# Reshaping a nanobody against a HigA antidote protein

The target was a HigA family addiction module antidote protein.

Target sequence: MLQHAAHPGEVLKDELEELGITPTELARQIDVPANRMSQIIQGKRSITGDTALRLGHWFKTDPQFWMNLQAQFDLVAAQETAGETIQALPTRPTEQGASTQPR

Starting nanobody, numbered sequentially along the chain: QLQLVESGGGLVQPGGSLRLSCAASGFTSKKGYMAWVRQPHGKGLEYIAQILIKINFPYYSDSVKGRFTISRDNAKNTLYLQMNSLKPEDTAMYYCAKSKSVTPFTKFYKGQGTQVTVSS

The two are predicted to dock like this:
């Protein structure tokens, strides 16, 4: 298995600690319910496009940063949960007649 | 004391490759990022690639995405930049950077840099 992907909430938590701002204060600043912010920080709730835009605006960063973190987390979590089952599924058939084998 | 020492720069033809290294010492940070920033002659700094230390997650600017790869060796405390398909526009002084923040607008430390020149 590849490296653990931390939930994007862990990254957000670390950044807020560095800045000395509470999750409650950030939630107020970006107009998000405090409980929703807390759930994101705890890794219980995903960062949505709406939240990513609000974070990007506040942090003055590309909102895609937060969406990329969430996407990586989702893929790793799915791999851990269902990866072997998925690998056993069929794949799209390969086009025949493309192979030539020299002697 | 924080030290960042870049190496691996040089002269290369368009389409060529280089691998930059940054030896880091004097910190035990597990927060924030390490990054490569570049400064073309007479221009400002451009963030081109960063890696979040805690989760080893890379991010690239559009100008280098698909051509450059940032990586980090935790055991050697060394940051790398593999640069492929180099263009004349990539000519710049390349700096290794470290910040406690995950956002690039915050203050950071950088080294002395290593020059990369892409020309025929």
């Amino acid at each position: 298995m590849l490296q653990h992907a931390a939930h994007p909430g862990e990254v957000l938590k670390d950044e807020l600690e560095e800045l000395g701002i509470t999750p409650t204060e950030l939630a107020r600043q970006i107009d998000v319910p405090a409980n929703r912010m807390s759930q994101i920080i705890q890794g219980k709730r995903s960062i949505t496009g709406d939240t990513a835009l609000r974070l990007g605006h506040w942090f003055k960063t590309d909102p895609q940063f937060w969406m990329n973190l969430q996407a990586q987390f989702d893929l790793v979590a799915a791999q851990e949960t269902a990866g072997e089952t998925i690998q056993a599924l069929p794949t799209r058939p390969t086009e025949q007649g493309a192979s030539t084998q020299p002697r | 004391q924080l030290q960042l020492v870049e190496s691996g720069g040089g002269l290369v033809q368009p389409g060529g490759s280089l691998r930059l290294s940054c030896a880091a010492s004097g910190f035990t940070s597990k927060k924030g990022y390490m990054a490569w920033v570049r400064q073309p002659h007479g221009k400002g700094l451009e963030y081109i690639a960063q890696i979040l230390i805690k989760i080893n997650f890379p991010y690239y600017s559009d100008s280098v995405k698909g051509r450059f790869t940032i990586s980090r060796d935790n055991a050697k405390n060394t940051l790398y930049l593999q640069m492929n398909s180099l263009k004349p526009e990539d000519t710049a002084m390349y700096y290794c950077a470290k910040s406690k923040s995950v956002t690039p607008f915050t203050k950071f430390y950088k080294g002395q840099g290593t020059q990369v020149t892409v020309s025929s």

All structures and binding effects here were computed by structure prediction, not measured.

## 1. K54N/K100R

The nanobody variant K54N/K100R scored below the starting design, which remained the running best. Lys54 had formed salt bridges with the target's Glu10 and Asp14, while Lys100 had rested against its Glu18. The variant could not be placed reliably. Removing a positive charge beside acidic residues may have hurt, but neither substitution was tested alone.

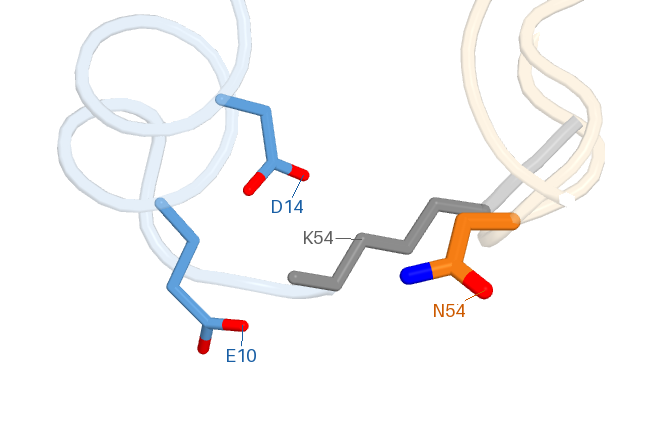
K54N overlaid on the earlier pose, with the old side chain gray, the new one orange, and target Glu10 and Asp14 blue. Here and below, any dashes link polar atoms that lie close in one sampled model; the discussion ignores those that don't recur across predictions.

## 2. I55T/V102A

With I55T/V102A, computed binding went up, and both substitutions were carried forward. Ile55 had packed against target Ala6, whereas Thr55 only grazed the surface. Ala102 kept the backbone hydrogen bond to target Glu15 but gave up target Phe65, which the binder's Pro104 now met. Elsewhere, polar contacts to target Glu10 and Asp62 disappeared, so the contacts did not readily explain the gain.

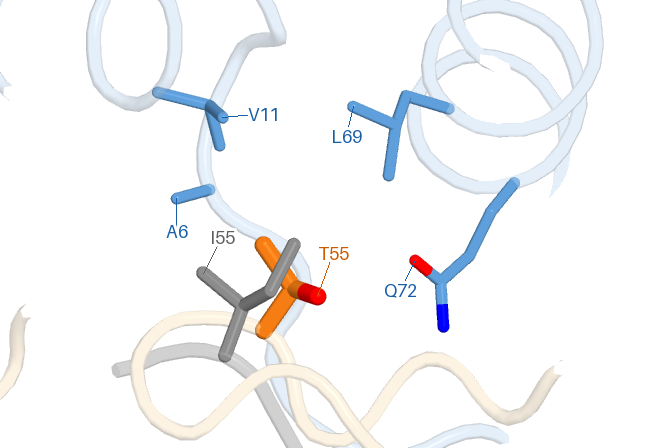
I55T with target Ala6, Val11, Leu69 and Gln72.

## 3. N56G/T103S

N56G/T103S made the modelled interaction far weaker. Asn56 had only brushed target Gln72, while Thr103 had packed against target Phe59 and Thr61. No dependable pose emerged. Serine lacks threonine's methyl group and glycine loosens a backbone, so lost packing or added flexibility may have been responsible.

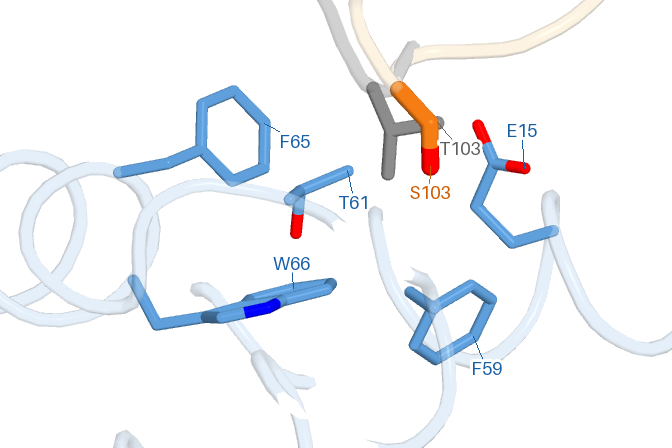
T103S with target Glu15, Phe59, Thr61, Phe65 and Trp66.

## 4. S101R/A102R

S101R/A102R scored far below the running best. Ser101 and the backbone of Ala102 had both hydrogen-bonded to target Glu15, and the variant's placement was uncertain. Although arginine can pair with glutamate, adjacent long, positive side chains may have disturbed this loop.

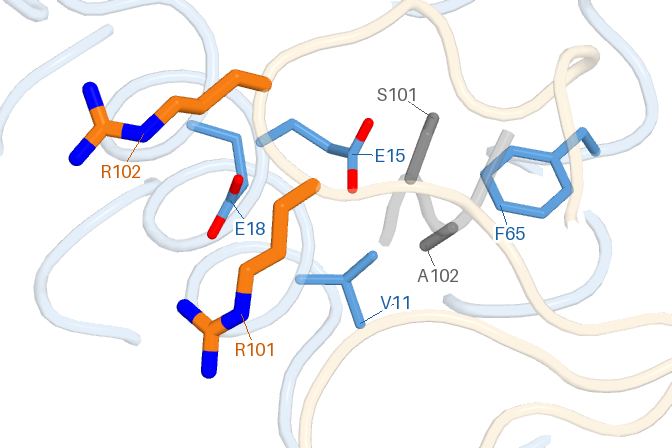
S101R/A102R overlaid on the earlier pose, with target Val11, Glu15, Glu18 and Phe65.

## 5. L52W/A102E

Computed binding went down sharply with L52W/A102E. Leu52 had lain against target Phe65 and Leu69, and Ala102 against target Glu15. Without a trustworthy new pose, either of two causes was plausible: tryptophan crowding the hydrophobic patch, or glutamate repelling Glu15.

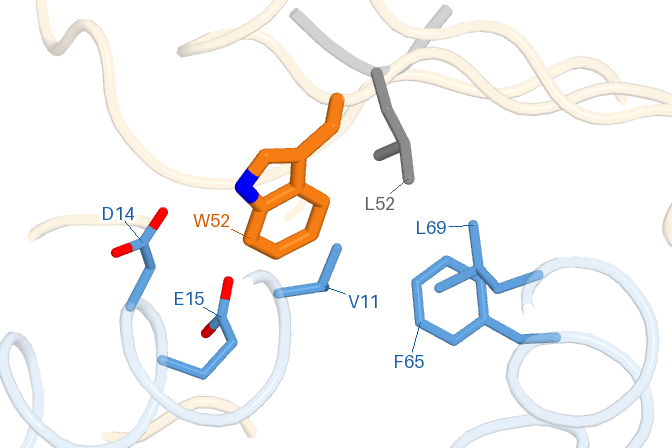
L52W with target Val11, Asp14, Glu15, Phe65 and Leu69.

## 6. K31N/K54G

The K31N/K54G variant was predicted to bind far worse. Lys31 had made salt bridges with target Glu17 and Glu18, and Lys54 with target Asp14. Neutral replacements cannot form such pairs, which probably contributed to the lack of a convincing pose.

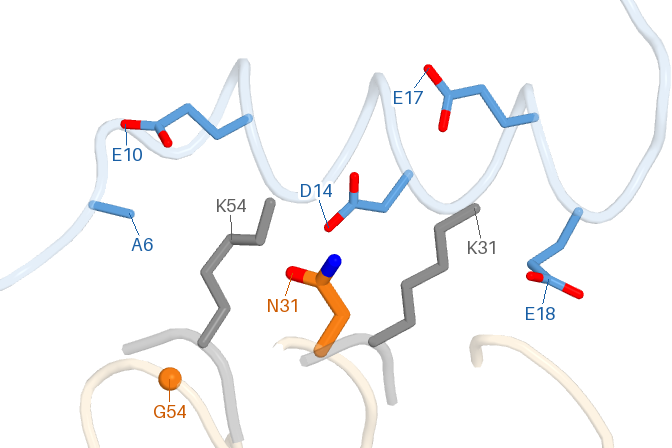
K31N/K54G overlaid on the earlier pose, with target Ala6, Glu10, Asp14, Glu17 and Glu18.

## 7. K100N/S101R

The modelled interaction got stronger with K100N/S101R, which became the running best. Where Ser101 had offered a hydrogen bond, Arg101 formed a salt bridge with target Glu15 and reached target Leu19. Asn100 settled against target Glu18, which Lys100 had only skimmed. Either substitution could have helped, and the result suggested that variant 4 had suffered from Arg102 or from the pairing of arginines.

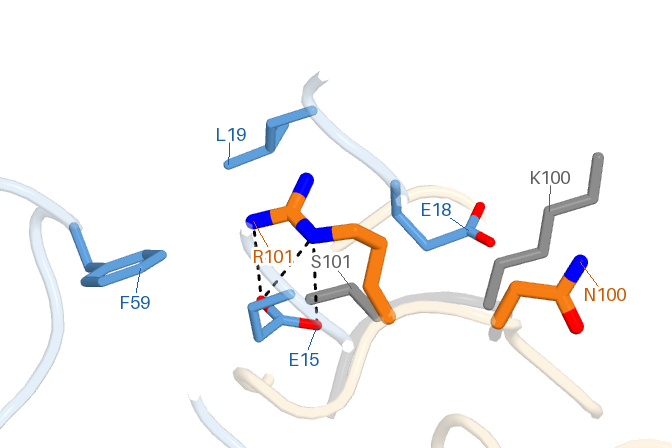
K100N/S101R with target Glu15, Glu18, Leu19 and Phe59.

## 8. K31R/L52N

K31R/L52N scored far below the new running best, and its position on the target was unresolved. Arginine preserved the charge that Lys31 had presented to target Glu17 and Glu18, though in a different shape. Polar asparagine seemed the likelier problem, being a poor substitute for Leu52 against target Phe65 and Leu69.

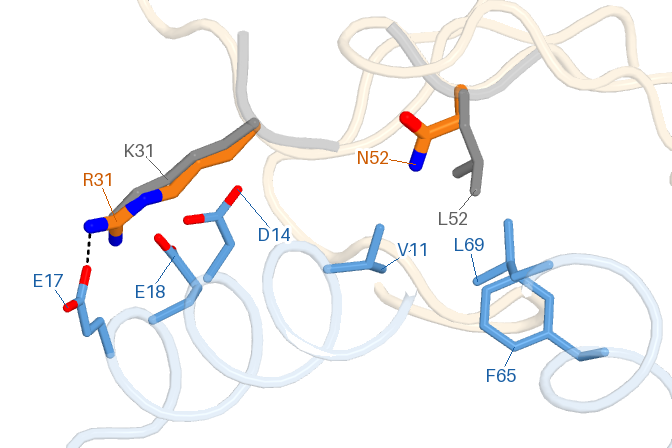
K31R/L52N with target Val11, Asp14, Glu17, Glu18, Phe65 and Leu69.

## 9. L52M/R101E

L52M/R101E sent computed binding steeply down. Met52 retained leucine's contacts with target Phe65 and Leu69 and added Val11. Glu101, however, replaced the salt bridge to target Glu15 with a nearby like charge, making repulsion the more natural explanation. The backbone hydrogen bond between binder Thr55 and target Gln72 was also lost.

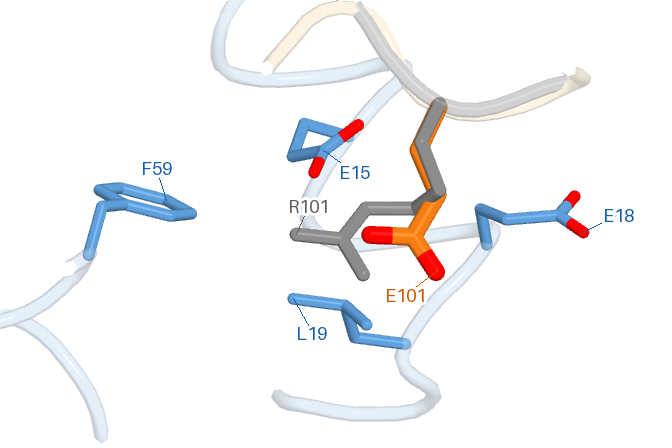
R101E with target Glu15, Glu18, Leu19 and Phe59.

## 10. F57V/R101Q

With F57V/R101Q, the nanobody was predicted to bind worse. Val57 still touched target Asn68, Leu69 and Gln72, but with a smaller side chain. Gln101 hydrogen-bonded to target Glu15 in place of the salt bridge and no longer reached target Leu19. Both reduced packing and lost charge may have mattered.

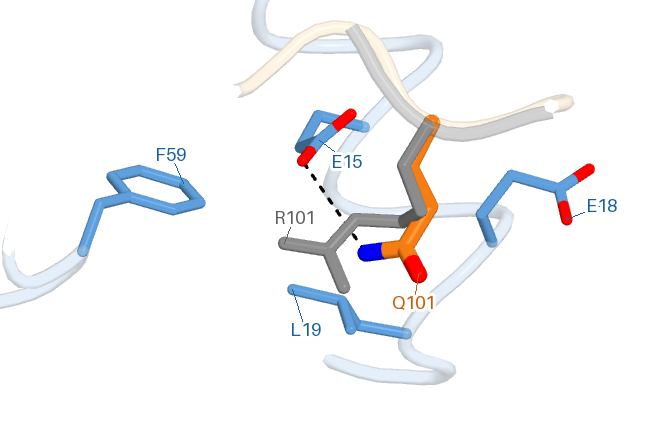
R101Q with target Glu15, Glu18, Leu19 and Phe59.

## 11. K54N/T55V

K54N/T55V left the modelled interaction much weaker. Asn54 scarcely reached target Asp14, lysine's former salt-bridge partner. Val55 met target Ala6 instead of Leu69 and Gln72, and binder Leu52 came away from target Phe65 and Leu69. As in variants 1 and 6, removing Lys54 accompanied a decline, though never in isolation.

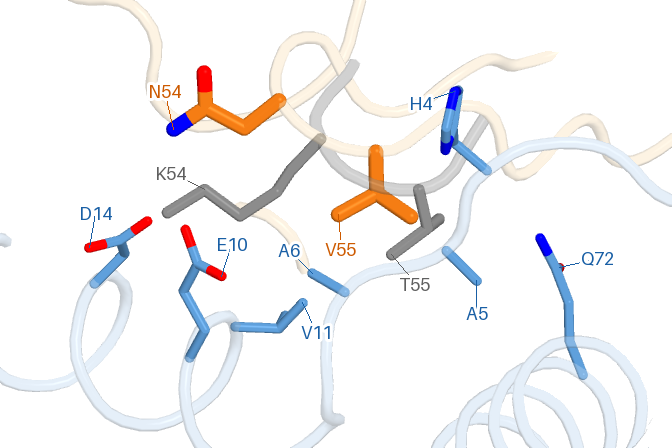
K54N/T55V with target residues including Ala6, Asp14 and Gln72.

## 12. F57V/R101S

F57V/R101S scored far below the running best. Val57 lost target Asn68, Ser101 kept only a hydrogen bond to target Glu15, and binder Lys31 and Asn100 parted from target Glu18. This variant differed from variant 10 only at position 101, suggesting that a longer side chain served better there.

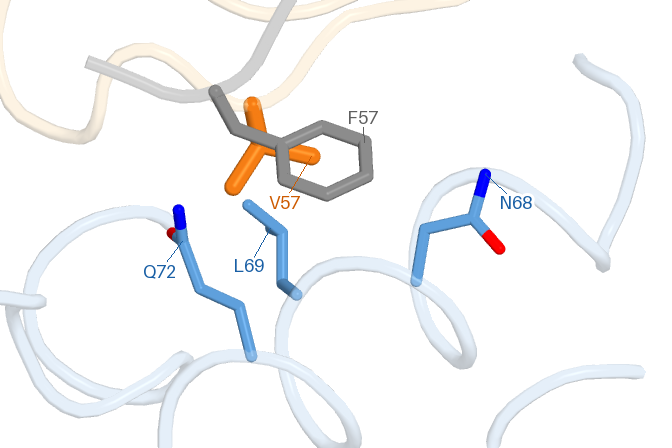
F57V with target Asn68, Leu69 and Gln72.

## 13. Y59I/A102H

Computed binding was essentially unchanged by Y59I/A102H, so the running best stood. Ile59 stayed against target Phe65 without tyrosine's hydrogen bond to its backbone. His102 added packing with target Val11 and Asp14 and a hydrogen bond to Glu15, while binder Lys31 lost target Glu18. Gains and losses may have cancelled.

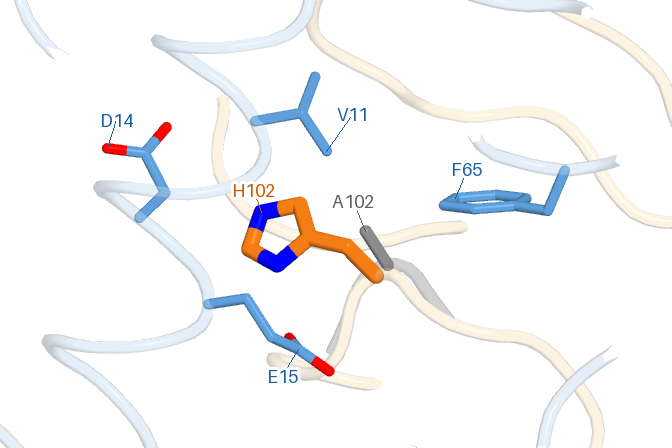
A102H with target Val11, Asp14, Glu15 and Phe65.

## 14. A102N/P104R

A102N/P104R weakened the modelled interaction. Asn102 gained contact with target Val11 and a further hydrogen bond to target Glu15, but Arg104 found no lasting partner where Pro104 had rested on target Phe65. Losing proline's packing or rigidity may have outweighed the additions.

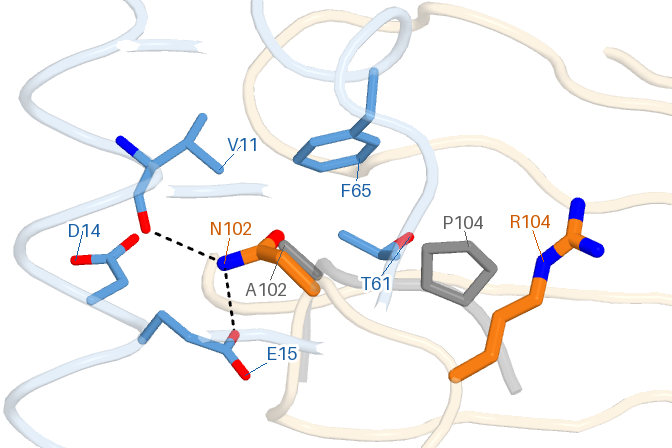
A102N/P104R with target Val11, Asp14, Glu15, Thr61 and Phe65.

## 15. Y59I/A102S

Y59I/A102S was predicted to bind better and became the running best. Ile59 still met target Phe65, and Ser102 preserved alanine's contacts with target Glu15. Binder Thr103 gained packing and a backbone hydrogen bond with Glu15, and binder Leu52 reached target Val11. Only position 102 distinguished this from variant 13, so serine apparently suited the loop better than histidine.

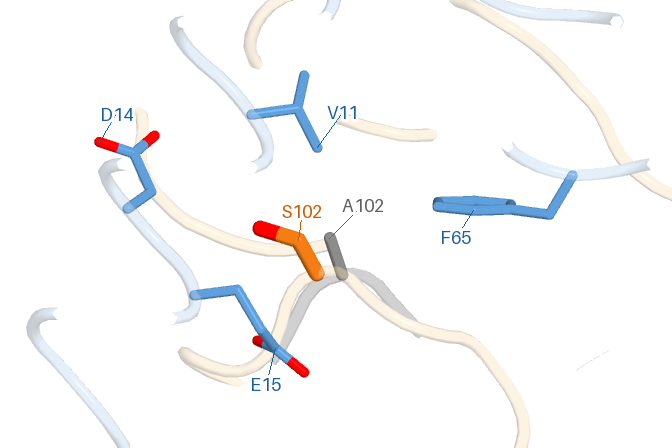
A102S with target Val11, Asp14, Glu15 and Phe65.

## 16. N56E/P104R

Computed binding went down with N56E/P104R. Glu56, like asparagine before it, made only glancing contact. Arg104 again forfeited proline's packing against target Phe65, and binder Thr103 lost a hydrogen bond to target Glu15. The parallel with variant 14 pointed toward P104R without isolating it.

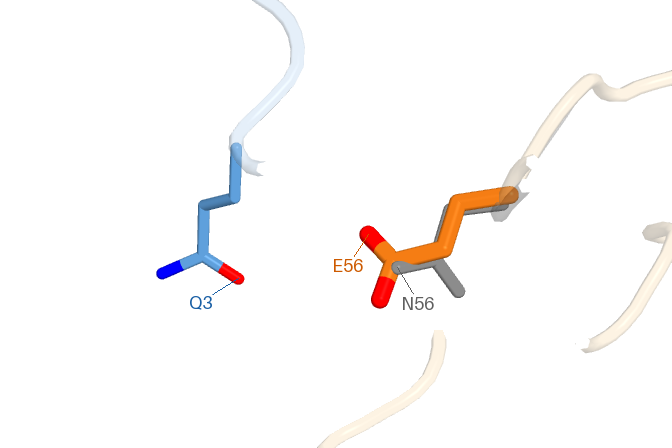
N56E with target Gln3.

## What this target wants from a binder

The overall best was variant 15, carrying I55T/Y59I/K100N/S101R/V102S. It was predicted to bind far better than the start, with moderate confidence in its modelled interface.

Final sequence: QLQLVESGGGLVQPGGSLRLSCAASGFTSKKGYMAWVRQPHGKGLEYIAQILIKTNFPIYSDSVKGRFTISRDNAKNTLYLQMNSLKPEDTAMYYCAKSNRSTPFTKFYKGQGTQVTVSS

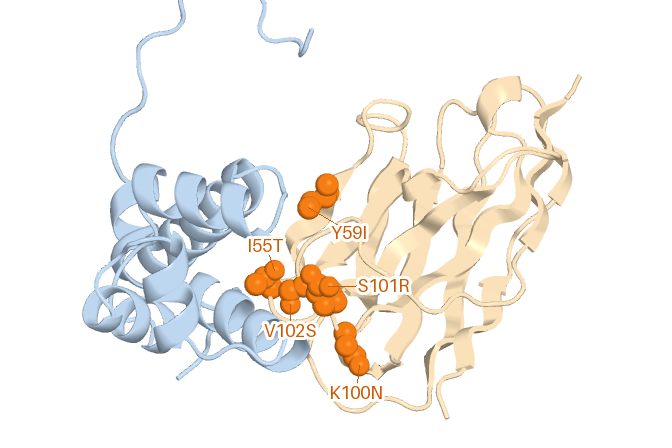
The final complex, with the target pale blue, the binder pale orange and side chains changed from the start as orange spheres.

The predictions favored positive charges facing the target's acidic helix: binder Lys31 at Glu17 and Glu18, Lys54 at Asp14, and Arg101 at Glu15. Binder Ser102 and Thr103 also held Glu15 through hydrogen bonds, while Asn100 lay against Glu18.

They also favored hydrophobic side chains, the binder's Leu52, Phe57, Ile59 and Pro104, over the target patch around Phe65 and Leu69, with binder Thr55 alongside at Leu69 and Gln72.

Because substitutions came in pairs, individual warnings remained inferences. The predictions disfavored variants that removed Lys54, put an acidic or short side chain in place of Arg101, charged position 102, made position 52 polar or very bulky, shrank Phe57 or Thr103, or exchanged Pro104 for arginine.